# Designing a minibinder against a Hyphomicrobiales Fe-S oxidoreductase

The target was an Fe-S oxidoreductase from Hyphomicrobiales.

Target sequence: MSKETPCVAVCMIDPKTKLCFGCGRTLPEIARWHAMESAERLTLMALLPARMTEAGLRPIAGSPKRT

Starting binder sequence: SDRREAERVLAEDPEVRRAFDGWMAANRNPGVSDDDFMRAQERFAMTTIRRHGANTFRAFARALVAEQYDDVEAFSPDIDRWVNYYADEVRAAQ

In silico complex, binder last:
């Protein structure tokens, strides 16, 4: 299990924004996540909170319960 | 509870279970196309709403969020928007 993923198990895609409302990734990003270099994953993870805020999705304060 | 309701529906309704399993398989398959993923999600949502109502689909969404996140209520606006989108699709298809 990668420590560099913002999602734990299930992607639930908001059909209006096309973003996972749990993590903020798009389907292409989710699909290629395992093939990304670590630096690319970390860079993308840093962008997700702003993306979710601009899309009107969940505030980031509700962090995943996983370690 | 939302988890118990979701589990009961999966046990009692093979149509919903097939659609759920299809959506979960798409979730686990990084090779699935965007269109196929969205079709699997839509199929599960619309099958569940059509057969059991929007509140049952909401229970599924809440149960899935609760397995992954500490505060399900923080997701209520997102979950409600998601449920309403598919509920509108079901109404439009009738």
């Amino acid at each position: 299990m990668s420590k560099e993923t913002p999602c734990v198990a299930v992607c639930m895609i908001d059909p209006k924004t096309k973003l996972c409302f749990g993590c903020g990734r798009t389907l292409p990003e989710i699909a290629r996540w395992h093939a990304m270099e670590s630096a690319e994953r970390l860079t993308l993870m840093a962008l997700l909170p702003a993306r979710m805020t601009e899309a009107g999705l969940r505030p980031i304060a509700g962090s995943p319960k996983r370690t | 509870s939302d988890r118990r309701e979701a589990e009961r529906v999966l046990a009692e309704d093979p149509e919903v279970r097939r659609a759920f399993d299809g959506w979960m398989a798409a979730n686990r398959n990084p090779g699935v196309s965007d269109d196929d993923f969205m079709r699997a999600q839509e199929r599960f949502a619309m099958t569940t709403i059509r057969r059991h109502g929007a509140n049952t689909f909401r229970a599924f969404a809440r149960a899935l969020v609760a397995e992954q996140y500490d505060d399900v209520e923080a997701f209520s606006p997102d979950i409600d928007r998601w449920v309403n989108y598919y509920a509108d699709e079901v109404r439009a298809a009738q």

All structures and outcomes were computed by prediction, and none was confirmed by experiment.

Step 1. L64F+Y86R ranked lower than the starting design and was dropped. Binder L64 had rested against target V10 and M12, and binder Y86 against target P15. The variant could not be placed reliably, so crowding by phenylalanine and the loss of a ring against proline were only possible causes.

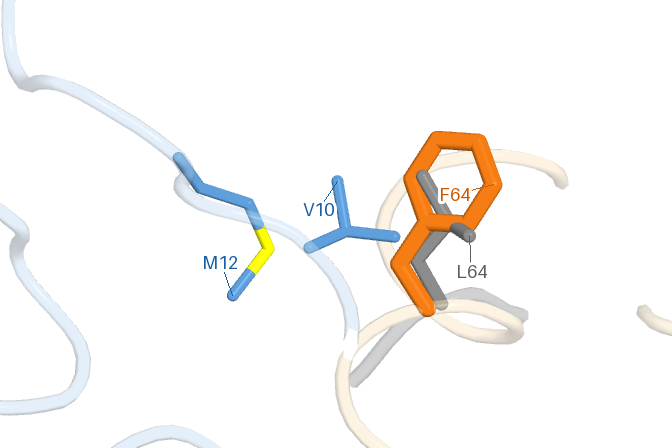
L64F beside target V10 and M12, with the old side chain gray, the new one orange and target residues blue. In every panel, a dashed line is a polar contact in that particular model; the text goes by what most predictions agree on, which may be fewer bonds.

Step 2. With E67K+D78N, the modelled interaction got stronger, and both replacements were kept. In helix 5, binder N78 retained aspartate's hydrogen bond to the target R58 backbone and added one to the target F21 backbone, plausibly because an amide can donate as well as accept. Binder K67 only grazed target K65, although neither replacement was tested alone.

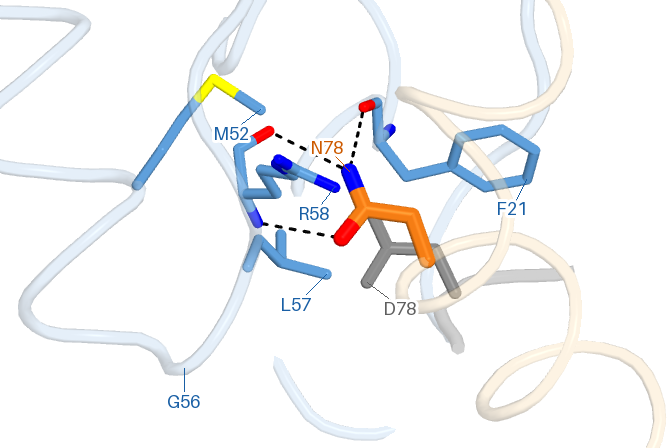
D78N among target F21, L57 and R58.

Step 3. D70Y was superior by the score and was carried forward. Aspartate in this binder loop had scarcely reached target K65, whereas tyrosine lay against it, and neighbouring binder Y69 gained contact with target C7. The broad ring probably offered the long lysine side chain a better packing surface.

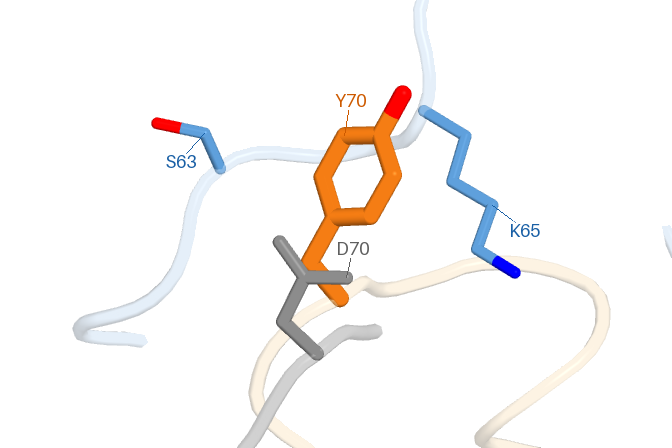
D70Y near target S63 and K65.

Step 4. M38R+A66E weakened the modelled interaction and was discarded. Binder M38, in helix 3, had touched target I13, P15 and K18. Arginine kept only K18, suggesting that nonpolar packing had been traded for repulsion between positive charges. Binder position 66 still hydrogen-bonded to target K65 through its own backbone, though an effect of glutamate could not be excluded.

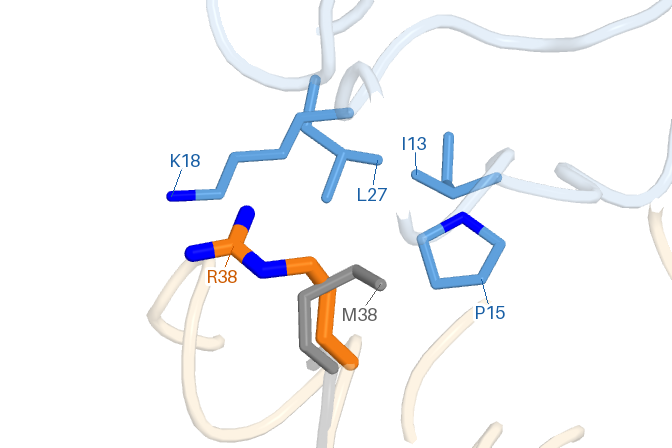
M38R with target I13, P15 and K18.

Step 5. M38W ranked far lower than the best design so far, and the prediction gave it no dependable placement. The rigid indole may have been too bulky for the space beside target I13, P15 and K18, to which a flexible methionine could adapt.

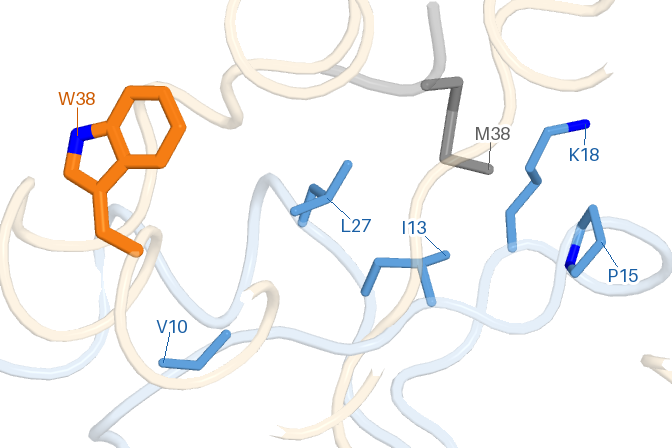
M38W laid onto the earlier design's pose, near target I13, P15 and K18.

Step 6. Q41W+Y86M proved greatly inferior by the score. Binder Q41 had packed against target I13 and hydrogen-bonded to its backbone, while binder Y86 had covered target P15. The new arrangement was uncertain, and losing either the amide or the tyrosine ring could have contributed.

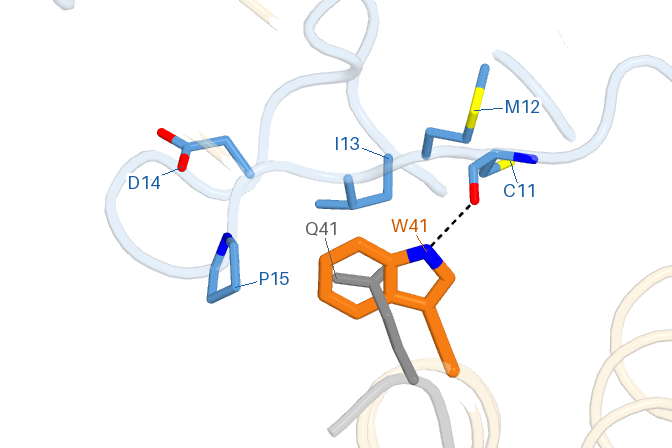
Q41W beside the target stretch from C11 to P15.

Step 7. Y85L left the ranking about the same and was not adopted. Leucine met target P15 and K16 as tyrosine had, suggesting that this packing did not require a ring. Binder R81 lost its contacts with target A55, G56 and L57, with no evident net cost.

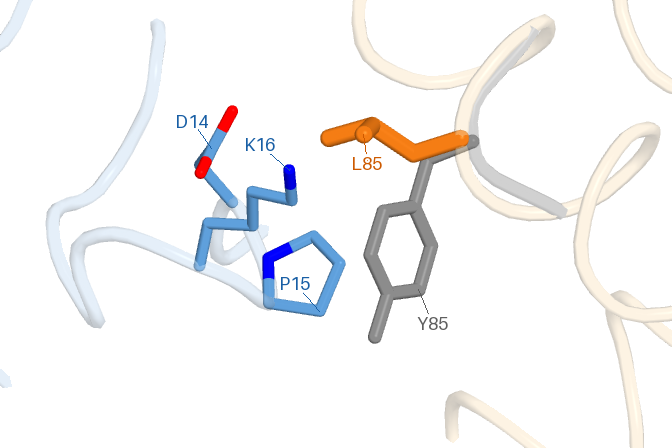
Y85L next to target D14, P15 and K16.

Step 8. After N27W+R81K, the modelled interaction was much weaker. Binder N27 had hydrogen-bonded to the target C11 backbone, and binder R81 had combined a salt bridge to target D14 with hydrogen bonds to the backbone of target A55 and G56. Both polar attachments may have suffered, but no trustworthy structure emerged to show it.

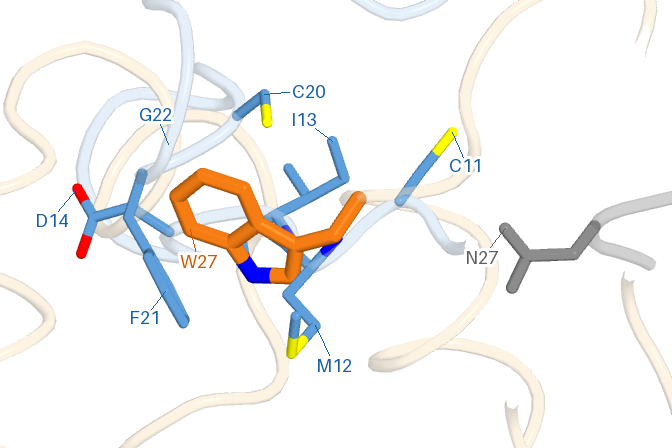
N27W superimposed on the earlier design's pose, with target C11, M12 and F21.

Step 9. N27L+A61M ranked much lower. In helix 2, binder L27 lay against target V10 and C11, but its hydrocarbon side chain could not reproduce asparagine's hydrogen bond. Binder position 61 only brushed target M12 before and after. The missing bond was a plausible cause, though the methionine or the altered packing along binder helix 3 may also have mattered.

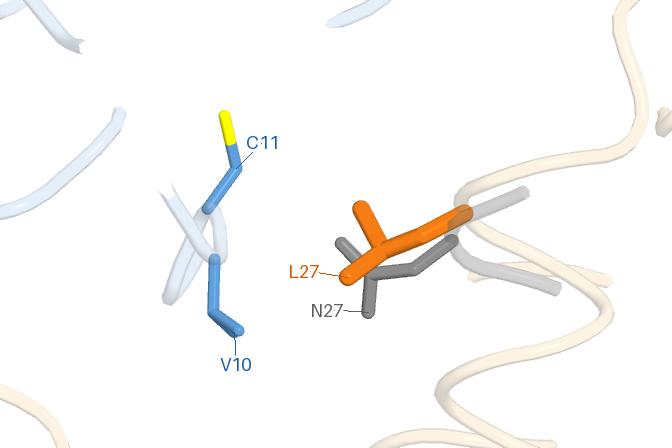
N27L against target V10 and C11.

Step 10. A74E strengthened the modelled interaction and became part of the best design so far. Alanine had made only glancing contact with target R58. Binder E74, in helix 5, hydrogen-bonded to that residue through its own backbone, packed against target I60 and A61, and bonded to the backbone of target A61 and G62. A carboxylate suits exposed backbone NH groups, and glutamate apparently had the reach to find them in this loop.

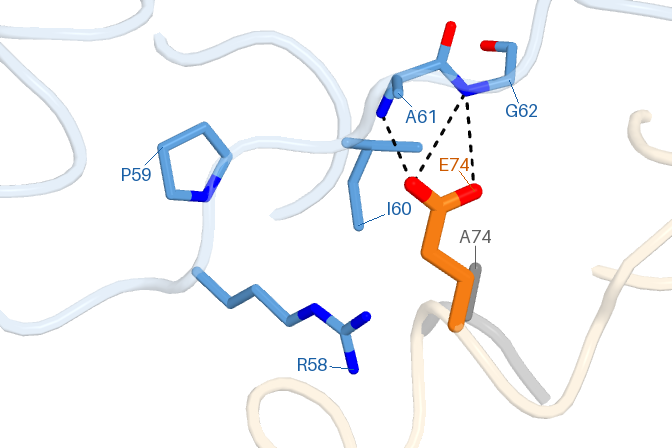
A74E along the target loop from R58 to G62.

Step 11. K67L+F75E was inferior by the score and was set aside. Binder F75 had nestled against target F21, G22 and I60, whereas neither new residue held a steady contact. Binder E74 also lost part of its hold on the target loop. Since binder K67 had hardly touched the target, exchanging a ring for a charge at a nonpolar patch seemed the likelier cause.

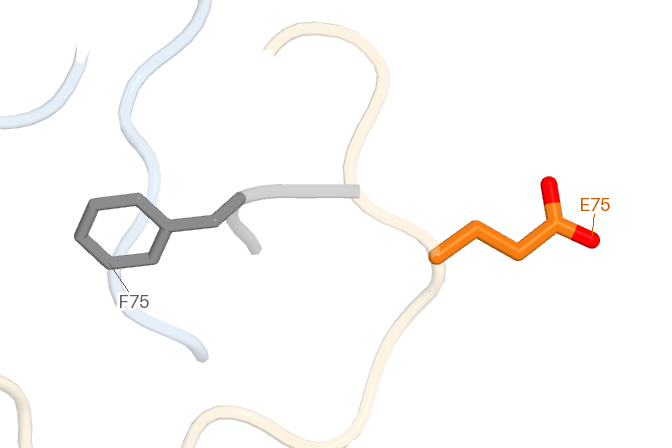
F75E with the old binder laid onto the new pose and no target residue close enough to be drawn.

Step 12. L64Y+Y86F fell far below the best design so far. Binder Y64, in helix 4, only skimmed target V10 and M12, where leucine had packed, while binder F86 preserved the contact with target P15. Together with step 1, this suggested that position 64 accommodated aromatic rings poorly, although position 86 changed both times.

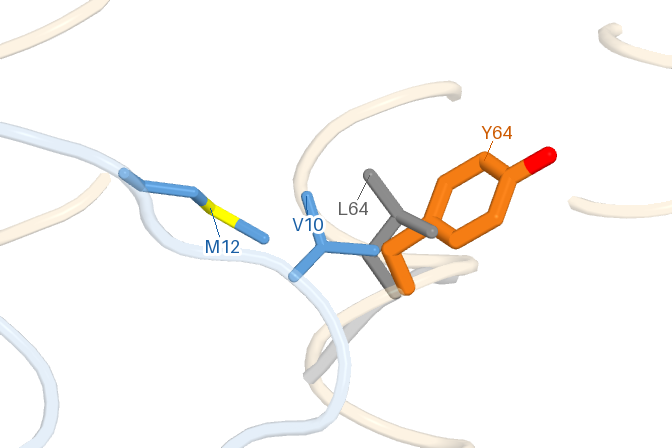
L64Y beside target V10 and M12.

Step 13. K67E+E74A, which restored two starting residues, made the modelled interaction weaker. Binder position 67 remained at the fringe of target K65 with either charge, while alanine gave up the hydrogen bonds to target R58, A61 and G62. This agreed with the benefit of glutamate isolated in step 10, and binder K67 and E74 stayed.

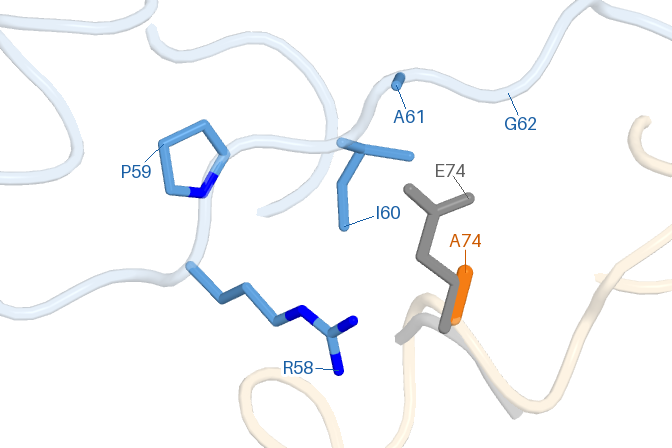
E74A alongside target R58, I60, A61 and G62.

Step 14. R81P ranked lower. Proline made no lasting target contact, forfeiting the salt bridge to target D14, the hydrogen bonds to target A55 and G56, and the packing against target L57. Lacking a backbone NH, it may also have strained binder helix 5.

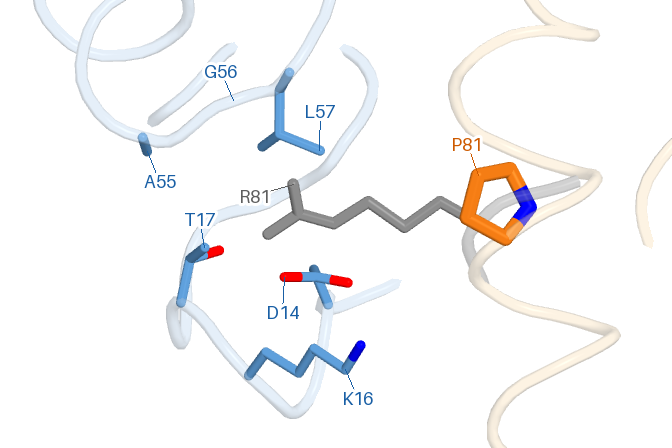
R81P with target D14, A55, G56 and L57.

Step 15. With D34I+N78V, the modelled interaction became far weaker. Binder I34 kept aspartate's contacts with target L27 and P28. Binder V78 still touched target F21 and L57 but lost both hydrogen bonds to the target backbone, and nearby binder E74 and F75 shed contacts too. This pointed to the missing amide, without isolating it.

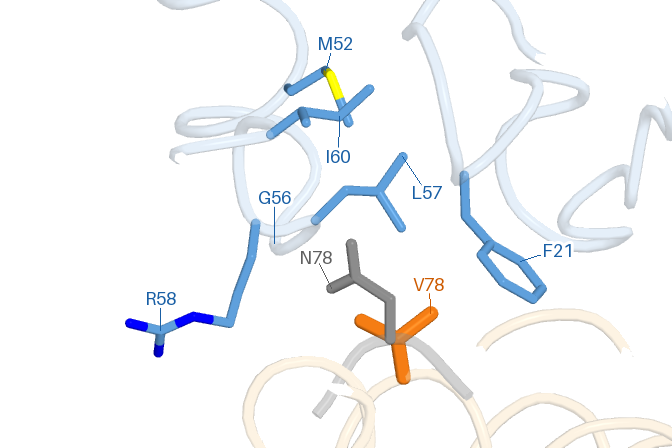
N78V among target F21, L57 and R58.

Step 16. R81E was far inferior by the score. Glutamate made only marginal contact with target K16, G56 and L57, and binder F75 came away from target F21. A carboxylate can neither form a salt bridge with target D14 nor donate to backbone carbonyls, and repulsion from that aspartate may have added to the penalty.

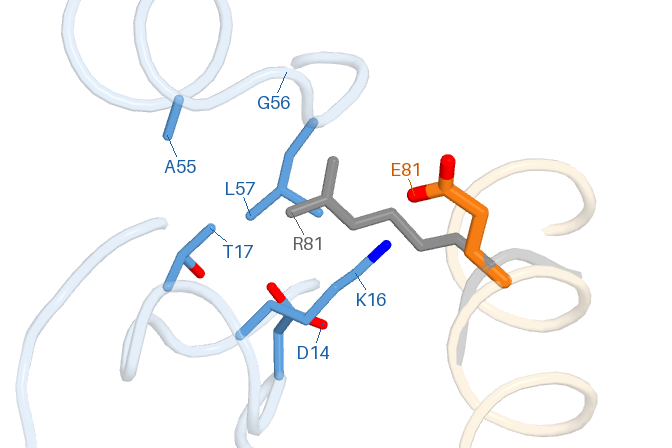
R81E near target D14, K16, G56 and L57.

Step 17. F75W scored about level with the best design so far, which kept its phenylalanine. Tryptophan maintained the contacts with target F21, G22 and I60 and also reached target V8. The patch seemed to accept either aromatic side chain, and the contacts did not explain why the extra packing brought no gain.

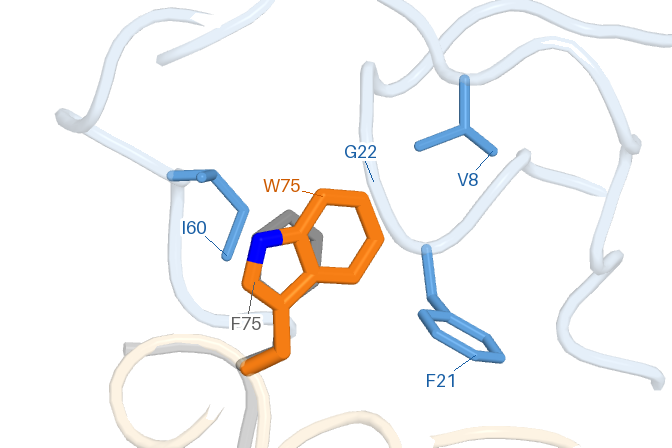
F75W against target V8, F21, G22 and I60.

Step 18. R81K, this time alone, weakened the modelled interaction and was not retained. Despite its positive charge, lysine lost the salt bridge to target D14 and merely grazed target G56. Alongside the proline and glutamate results, this implied that the site favored arginine's long reach and its guanidinium group, which can donate hydrogen bonds in several directions.

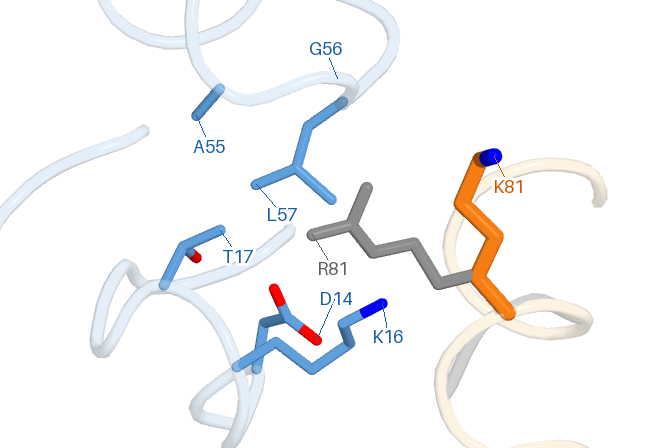
R81K with target D14, A55, G56 and L57.

Step 19. F37Y+Q41D ranked far lower. Binder F37 had sat against target C11, I13 and L27, near the bond from binder Q41 to the target I13 backbone. A hydroxyl may have fitted poorly in that nonpolar site, or aspartate may have failed to replace the longer amide, but the variant's position was too uncertain to tell.

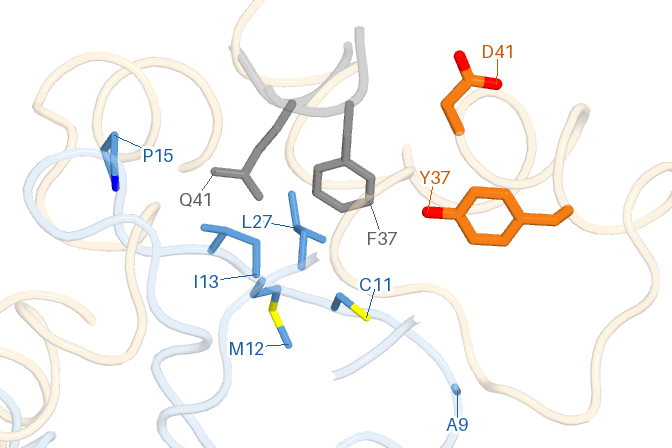
F37Y+Q41D laid onto the earlier design's pose, near target C11, I13 and L27.

The best design overall was the one reached in step 10, carrying E67K+D70Y+A74E+D78N. It ranked far higher than the start, and its interface was predicted with confidence.

Final binder sequence: SDRREAERVLAEDPEVRRAFDGWMAANRNPGVSDDDFMRAQERFAMTTIRRHGANTFRAFARALVAKQYYDVEEFSPNIDRWVNYYADEVRAAQ

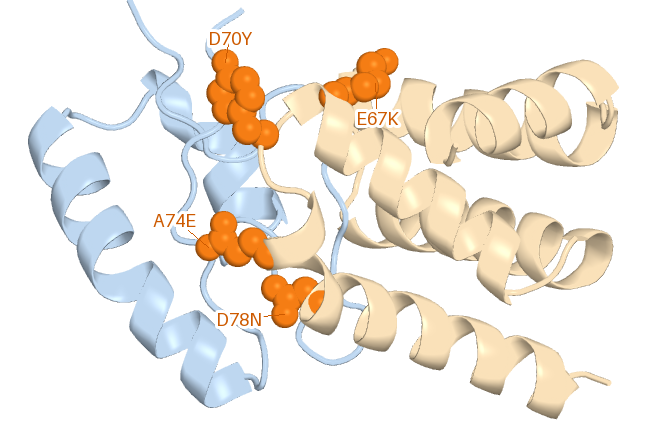
The whole final complex, with the target pale blue, the binder pale orange and the side chains that differ from the start as orange spheres.

The predictions favored a binder that hydrogen-bonded to the backbone of the target's loops. In binder helix 5, this meant glutamate at 74 for target A61 and G62, asparagine at 78 for target F21 and R58, and arginine at 81 for target A55 and G56, with its salt bridge to target D14. The amides of binder N27 and Q41 played a similar part at target C11 and I13. Single replacements supported the choices at 74 and 81, while those at 27, 41 and 78 rested on paired changes.

Around these bonds, the predictions favored fitted packing: binder L64 against target V10 and M12, a flexible methionine at binder 38, phenylalanine at 37, an aromatic ring at 75, and tyrosine at 70 against target K65. Binder W23, M24, I79 and W82 also lined the target's nonpolar surface at V10, M12 and F21 but were never varied, and binder position 85 accepted leucine or tyrosine. The changes to avoid, judging partly from pairs, were hydrocarbons in place of bonding amides, large rings at binder 38 or 64, arginine at 38, glutamate at 75, and the loss of arginine at 81, even to lysine.